Interviewer: This site on a DUF4365 domain-containing protein from Actinomycetes poses a mixed chemical problem: largely nonpolar strands, bordered by loops rich in arginine. A binder has to cover the greasy surface while accommodating the charges around it.

The target sequence is MTKSAGEHWVCSVLASAGWGAALTRDGLERTDILAVRADGTRRMIEVQVKAASPMPRPNWRCGTKTQLPSLSDREWFVFVALDPTPGQAPTSYVVPRDHVWAAAWMEHQAWLTEPGVPPGKRNTGFDQARVYAPTWEGYRDAWDLLEQPTSQCPVRLPQAWRAWVDDPRVGLPPGHPWGDGLPDWQAVEGP

The starting minibinder is HSEREDVLMLLAEAFFDEIKSIGDDPDVRKAKELYEAFKKAYAAGDEDAMMDTLQKMYKLMRANQ

Folding the sequences together gives this model.
């Protein structure tokens, strides 16, 4: 039920924003929704939806299958946090695939290497990585990001994470495109 | 045709346009066969065949990225 609710919500928003959106059938591991502009450009996006059932601290498992590099500049995730109140709109976070790869890896790596934790005490593998809703705050309702290729999107991860890119204890996942040039870091801070 | 069928047609057109840009490649010939099959399914209103064919075109497009 949770997956279906998330997918139908995302399709609804895409349709209202001028996309022709189609849910894929089973057998496509990277993509839940294929969408195309109906304005003659034939511009496409490919969207994976990850939905969380209602909970105080929404979070999503973003393991190694989620940490796969992009194959194009049009691969997106939408993370959906369902509201506990029937009829209330879910919260949505619109995130480029390469940003999800970096965020999932960095959040887990920072946790593994947190100062004050004895070496080796935290040894959970990256397949168990989870990303929590505060990490995505800059991407909340960022449907406007879809108006450009993923490679042109600014980074909206927390400001404190900018320093992690250059920190030897955290860094970037091996082979990440940001190693060849970091996009503009435009964190959005809550109150 | 329904709105859904028209969306699937737009996707098939976009996939074929992208794949044929590869040029002289066996996968371009395979994509053309899939696109012709898609158009037949579209004319017949056969959404299951449309979706099956579309996903095959998608996989072919992916294999060439």
């Amino acid at each position: 039920m949770t997956k279906s609710a998330g997918e139908h919500w995302v399709c609804s928003v895409l349709a209202s924003a001028g996309w022709g959106a189609a849910l894929t059938r089973d057998g496509l591991e990277r993509t839940d929704i294929l969408a195309v502009r109906a304005d003659g450009t034939r511009r496409m996006i490919e969207v994976q939806v990850k939905a969380a059932s209602p909970m105080p601290r929404p979070n999503w498992r973003c393991g190694t299958k989620t940490q796969l590099p992009s194959l194009s500049d049009r691969e997106w995730f939408v993370f959906v946090a369902l509201d506990p109140t029937p009829g209330q709109a879910p919260t949505s976070y619109v995130v480029p695939r390469d940003h999800v790869w970096a965020a999932a890896w960095m959040e887990h790596q920072a946790w593994l290497t947190e100062p004050g934790v004895p070496p080796g005490k935290r040894n959970t593998g990256f397949d168990q990585a989870r990303v929590y809703a505060p990490t995505w705050e800059g991407y909340r309702d960022a449907w406007d990001l879809l108006e450009q290729p993923t490679s042109q999107c600014p980074v909206r991860l927390p400001q404190a994470w900018r320093a992690w890119v250059d920190d030897p204890r955290v860094g970037l996942p091996p082979g990440h495109p940001w190693g060849d040039g970091l996009p503009d870091w435009q964190a959005v801070e809550g109150p | 045709h329904s709105e859904r069928e028209d969306v699937l047609m737009l996707l098939a057109e976009a996939f074929f346009d992208e794949i044929k840009s590869i040029g002289d490649d066996p996968d371009v010939r395979k994509a053309k066969e899939l696109y012709e099959a898609f158009k037949k399914a579209y004319a017949a209103g056969d959404e299951d065949a449309m979706m099956d064919t579309l996903q095959k075109m998608y996989k072919l497009m992916r294999a060439n990225q």

How do they meet?

Designer: Every structure here is computed, and every verdict on binding comes from a prediction about the interface, not a measurement. The binder's first helix lies across the target's strands, including Leu34, Val36 and Met44. Its third helix runs past the target's Arg25, Leu28 and Glu46.

Interviewer: What does F15I do?

Designer: The modelled interaction gets stronger. In the binder's first helix, Phe15 touches the target's Leu34 and Met44, whereas Ile15 touches only Met44. Meanwhile, the binder's Leu11 gains contact with Met44, and its Gln65 with the target's Leu71. The smaller side chain may let the surrounding surfaces settle together. This mutant becomes the current lead.

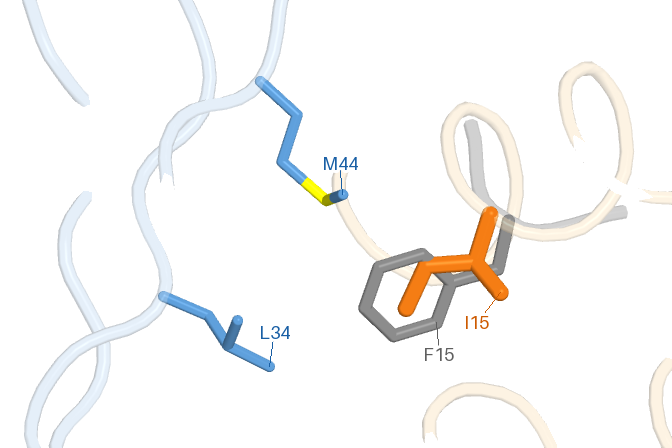
F15I beside the target's Leu34 and Met44, with the old side chain gray, the new one orange and target residues blue. These views use one predicted model apiece and draw its polar contacts as dashes; a bond that most other predictions lack is treated as absent in the text.

Interviewer: And V7I/Q65F on top of that?

Designer: It comes out behind in the prediction. The binder's Val7 rests against the target's Gly20 and Ala21, but Ile7 keeps only Gly20. At the binder's tail, Phe65 hardly reaches the target's Leu71, which Gln65 lies against. Both larger residues seem to fit less well, though either could be responsible. The current lead stays.

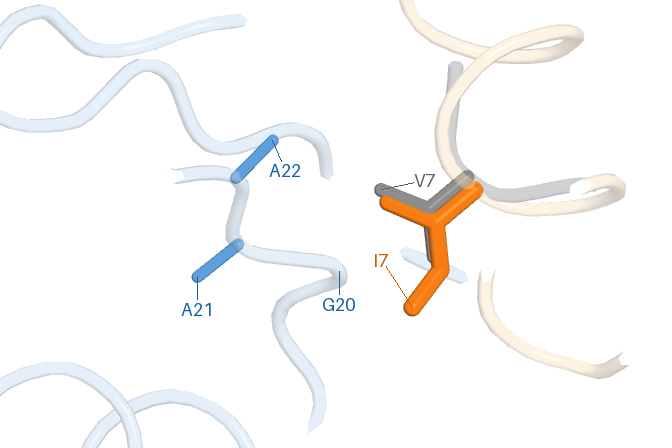
V7I with the target's Gly20, Ala21 and Ala22.

Interviewer: How does L11F/M51L fare?

Designer: It is predicted to destabilize the complex severely, and is dropped. In the current lead, binder Leu11 sits on the target's Leu34, Ala35, Val36 and Met44, while binder Met51, in the third helix, meets the target's Thr24 and Arg25. The mutant has no reliable placement on the target, so its contacts cannot tell us which change matters.

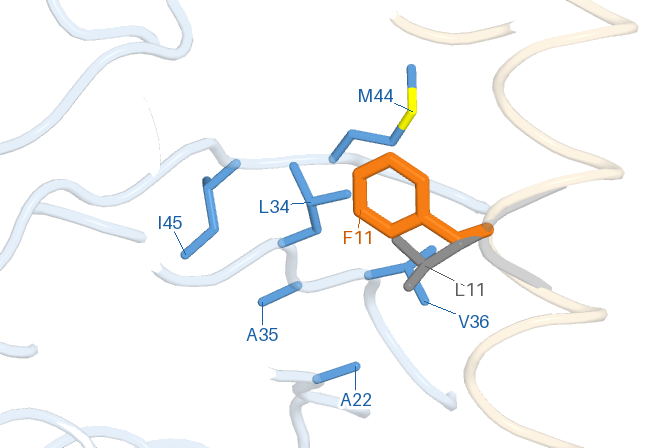
L11F among the target's Ala22, Leu34, Ala35, Val36, Met44 and Ile45.

Interviewer: What about R62H?

Designer: The prediction is about level. Arg62, late in the binder's third helix, forms salt bridges with the target's Glu46 and Glu75 but lies near its positively charged Arg30. His62 instead hydrogen-bonds to Glu46 and touches the target's Leu71. Lost attraction may be offset by relieved repulsion and new packing. The current lead keeps arginine.

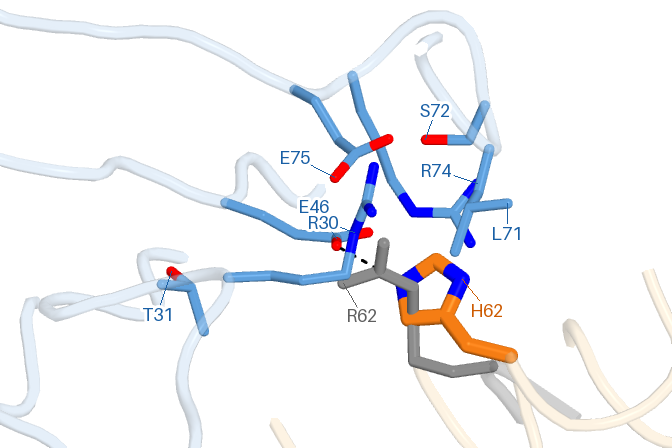
R62H near the target's Arg30, Glu46, Leu71 and Glu75.

Interviewer: What happens with Q65E?

Designer: The modelled interaction is essentially unchanged, so glutamine stays. The binder's last residue gives up contact with the target's Leu71 for a salt bridge to its Arg74. However, the new negative charge is near the target's Glu46, and the binder's Arg62 now lies near Arg74. Those like-charge pairs may cancel the gain.

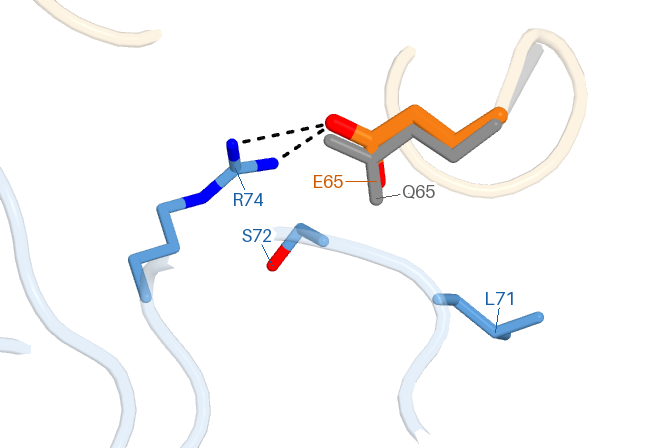
Q65E with the target's Leu71, Ser72 and Arg74.

Interviewer: E13R reverses a charge. What follows?

Designer: It is expected neither to help nor to hurt. Glu13, in the binder's first helix, lies against the target's Arg42 and forms a salt bridge with it. Arg13 still touches that residue, now with a like charge. The tolerance suggests the bridge contributes little, as is common for ion pairs exposed to water.

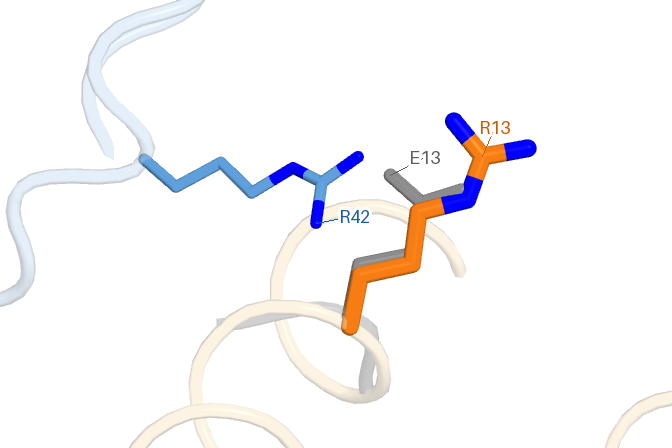
E13R beside the target's Arg42.

Interviewer: And E13G, removing the side chain?

Designer: Again, the prediction shows no real difference. The binder's Gly13 only grazes the target's Arg42, losing the bridge and most of the packing. Together, the two mutants suggest that the interface depends little on this side chain. Neither is carried forward.

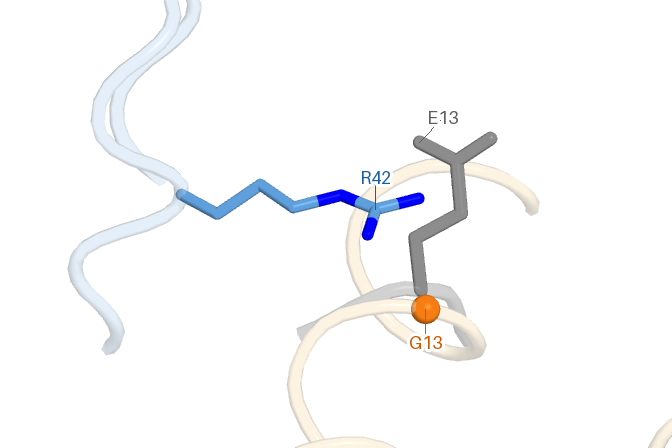
E13G beside the target's Arg42.

Interviewer: Where does E18D/Q55E land?

Designer: The modelled interaction gets weaker. Binder Asp18, in the first helix, retains the salt bridge to the target's Arg74. Binder Glu55, in the third, keeps glutamine's hydrogen bond to the target's Arg25 backbone and its packing against Arg25 and Leu28, and even adds a bridge to Arg25. These contacts don't explain the loss, and neither change can be singled out. Both are discarded.

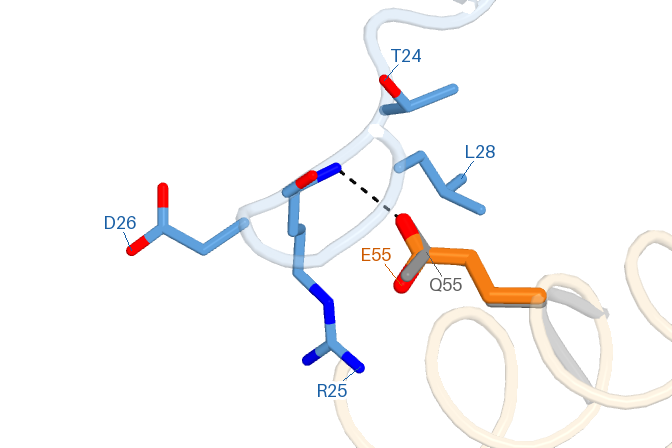
Q55E with the target's Thr24, Arg25, Asp26 and Leu28.

Interviewer: What does E33K/R62H give?

Designer: It ties with the current lead in the prediction and is not kept. Position 33, in the binder's second helix, has no lasting target contact as glutamate or lysine. His62 again replaces the bridges to the target's Glu46 and Glu75 with a hydrogen bond to Glu46 and contact with its Leu71, much as it does alone.

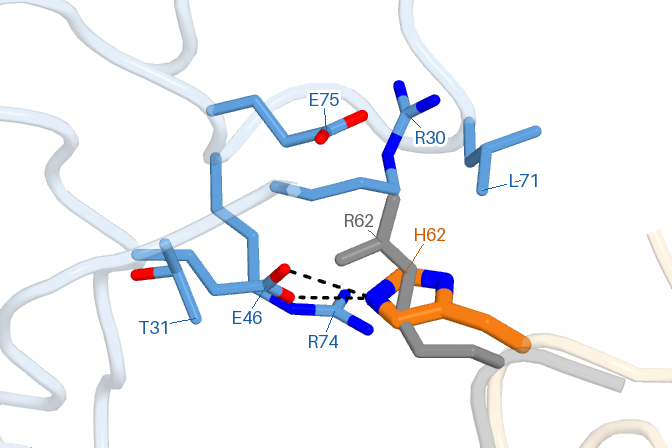
R62H with the target's Arg30, Glu46, Leu71 and Glu75.

Interviewer: How about M9K?

Designer: Predicted stability of the complex stays about the same. Position 9 belongs to the binder's first helix, but neither methionine nor lysine engages the target consistently, which probably explains why a charge is tolerated. Methionine remains.

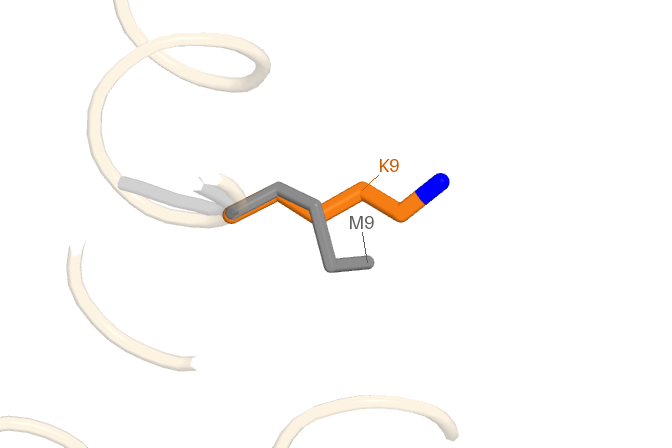
M9K, with no target residue near enough to draw.

Interviewer: What does L11F do by itself?

Designer: It comes out far behind in the prediction. Binder Phe11 still meets the target's Leu34, Ala35 and Val36, and reaches Ala22, but loses Met44. Elsewhere, binder Val7 loses the target's Ala21, and binder Gln65 loses the target's Leu71. The ring may be too bulky to seat, shifting the whole binder. Leucine stays, and this change could alone account for the result with L11F/M51L.

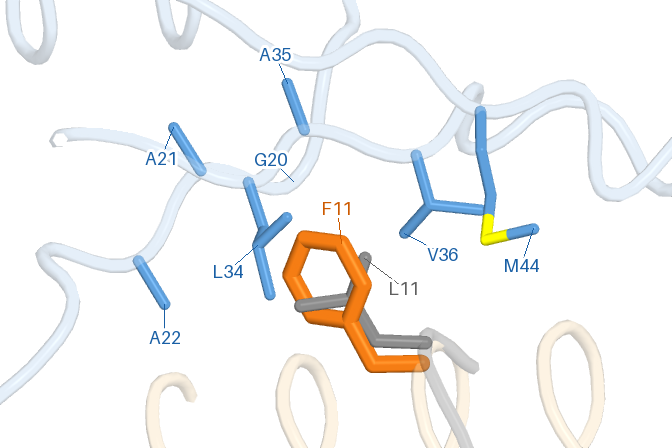
L11F among the target's Ala22, Leu34, Ala35, Val36 and Met44.

Interviewer: And K59R?

Designer: The modelled interaction holds steady. Lysine and arginine at this position in the binder's third helix both lie against the target's Leu28. Each offers a long carbon stem and a positive tip, so they plausibly do the same job. Lysine is retained.

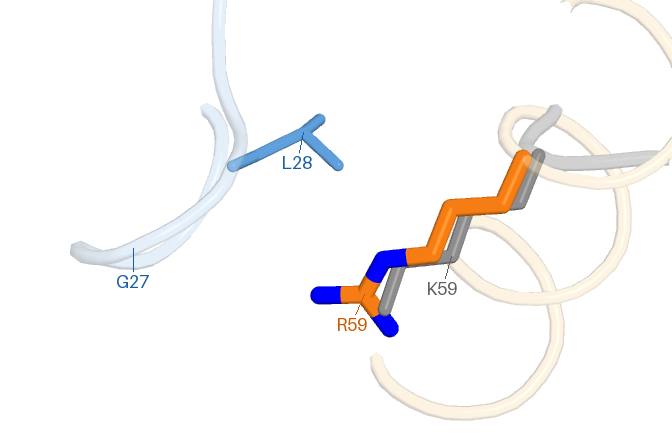
K59R beside the target's Gly27 and Leu28.

Interviewer: What is the outcome for L11K?

Designer: It is expected to hurt badly, and is rejected. Leucine's contacts with the target's Leu34, Ala35, Val36 and Met44 give way to a model with no dependable binding arrangement. Burying a charge against that nonpolar patch would be costly. Taken with phenylalanine, this suggests that binder position 11 needs both nonpolar character and the right shape.

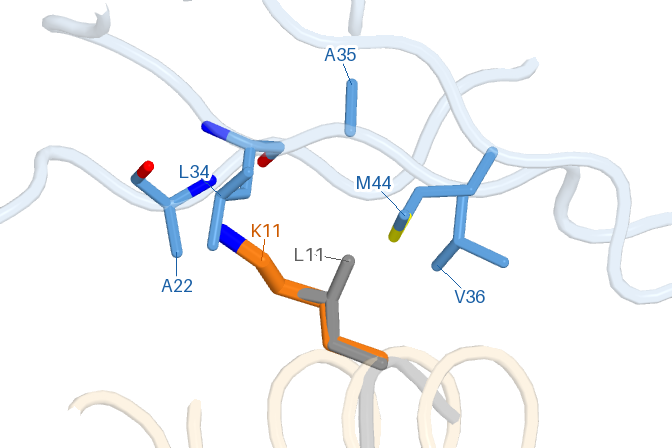
L11K, laid onto the earlier design's pose, with the target's Ala22, Leu34, Ala35, Val36 and Met44.

Interviewer: How does Y58V/R62H compare?

Designer: This pair is predicted to stabilize the complex. Tyr58, in the binder's third helix, contacts the target's Leu28, Thr31, Leu34 and Glu46, hydrogen-bonding to Thr31 and Glu46. Val58 keeps just the leucines. Binder His62 hydrogen-bonds to Glu46 and nestles against it and the target's Arg30 and Leu71, while binder Met51 loses the target's Thr24.

Since R62H alone makes no predicted difference, the gain points to Y58V, either by itself or in cooperation with histidine. Removing the tyrosine ring may leave room for a better fit around Glu46. Both changes enter the current lead.

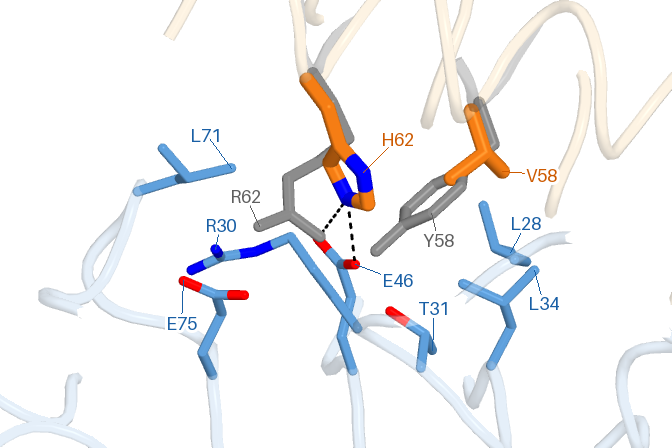
Y58V/R62H with the target's Leu28, Arg30, Thr31, Leu34, Glu46 and Leu71.

Interviewer: From there, what does E18T/D52T do?

Designer: It comes out even in the prediction. Binder Glu18 rests against the target's Arg74 and forms a salt bridge, whereas Thr18 scarcely reaches it. In the third helix, binder Thr52 trades aspartate's bridge to the target's Arg25 for a hydrogen bond. Neither bridge appears essential, though the current lead keeps both.

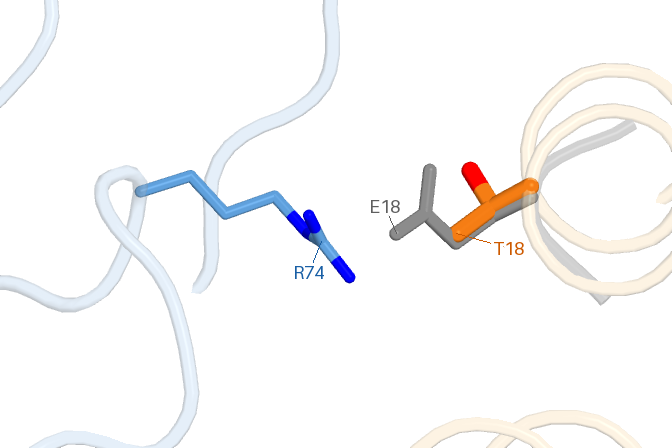
E18T beside the target's Arg74.

Interviewer: Does M9K behave differently in this background?

Designer: No, it has no appreciable predicted effect here either. Both side chains at binder position 9 still lack a regular partner on the target, and the change is not adopted.

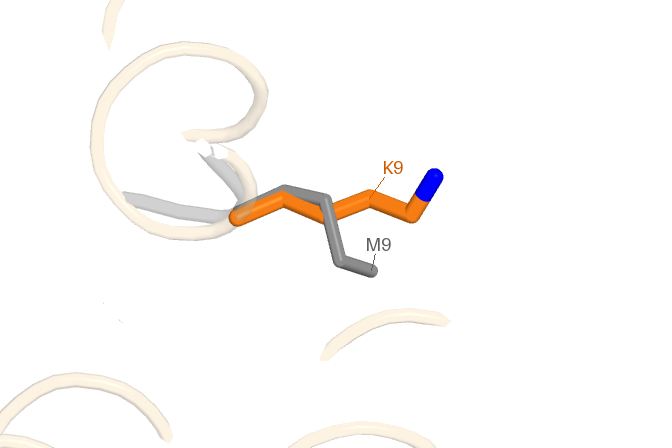
M9K in this background, with no target residue in drawing range.

Interviewer: And Q65E, now that the binder has His62?

Designer: The modelled interaction is no stronger or weaker. This time binder Glu65 keeps contact with the target's Leu71 while bridging to its Arg74. But it remains near the target's negative Glu46, and binder Glu18 loses its packing against Arg74. That looks like another even trade, and glutamine stays.

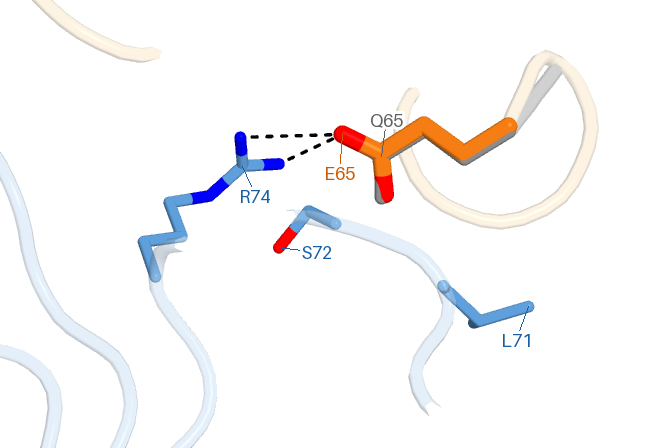
Q65E alongside the target's Leu71, Ser72 and Arg74.

Interviewer: What about D52L/K59R?

Designer: The prediction barely moves, leaving the current lead in place. Binder Leu52 loses the bridge to the target's Arg25 and finds no consistent replacement. Binder Arg59 preserves the hydrogen bond that lysine now makes to the target's Gly27 backbone, but loses its Leu28. Binder Met51 regains the target's Thr24, perhaps compensating.

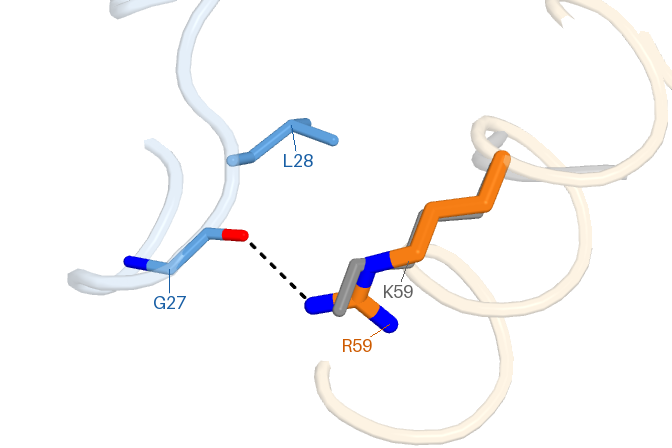
K59R with the target's Gly27 and Leu28.

Interviewer: Which design is best overall?

Designer: The one carrying F15I/Y58V/R62H. It comes out ahead of the start in the prediction, with a confidently modelled interface.

Its sequence is HSEREDVLMLLAEAIFDEIKSIGDDPDVRKAKELYEAFKKAYAAGDEDAMMDTLQKMVKLMHANQ

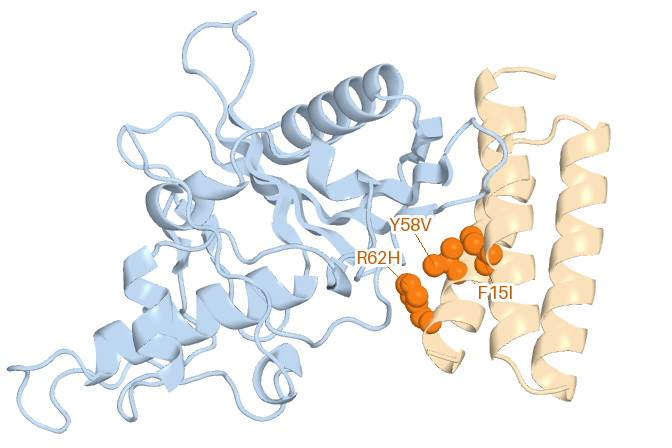
The whole final complex, with the target pale blue, the binder pale orange and side chains that differ from the start as orange spheres.

Interviewer: So what does this target want from a binder?

Designer: The predictions favor compact nonpolar side chains over its strands. The clearest case is binder Leu11, on the target's Leu34, Ala35, Val36 and Met44. Around it, the binder's Val7, Leu10, Ala14 and Ile15 extend that surface, with isoleucine preferred to phenylalanine at 15. On the third helix, they favor Val58 against the target's Leu28 and Leu34, paired with His62 hydrogen-bonding to the target's Glu46. Binder Gln55 grips the target's Arg25 backbone and is sensible to keep, although its contribution is never isolated.

The charged rim looks more forgiving. Binder positions 13, 18 and 52 can lose their salt bridges in the mutants seen here with little predicted cost, and adding a bridge at 65 brings no gain. The predictions argue against V7I/Q65F and E18D/Q55E as pairs, and most strongly against an aromatic ring or a positive charge at binder position 11.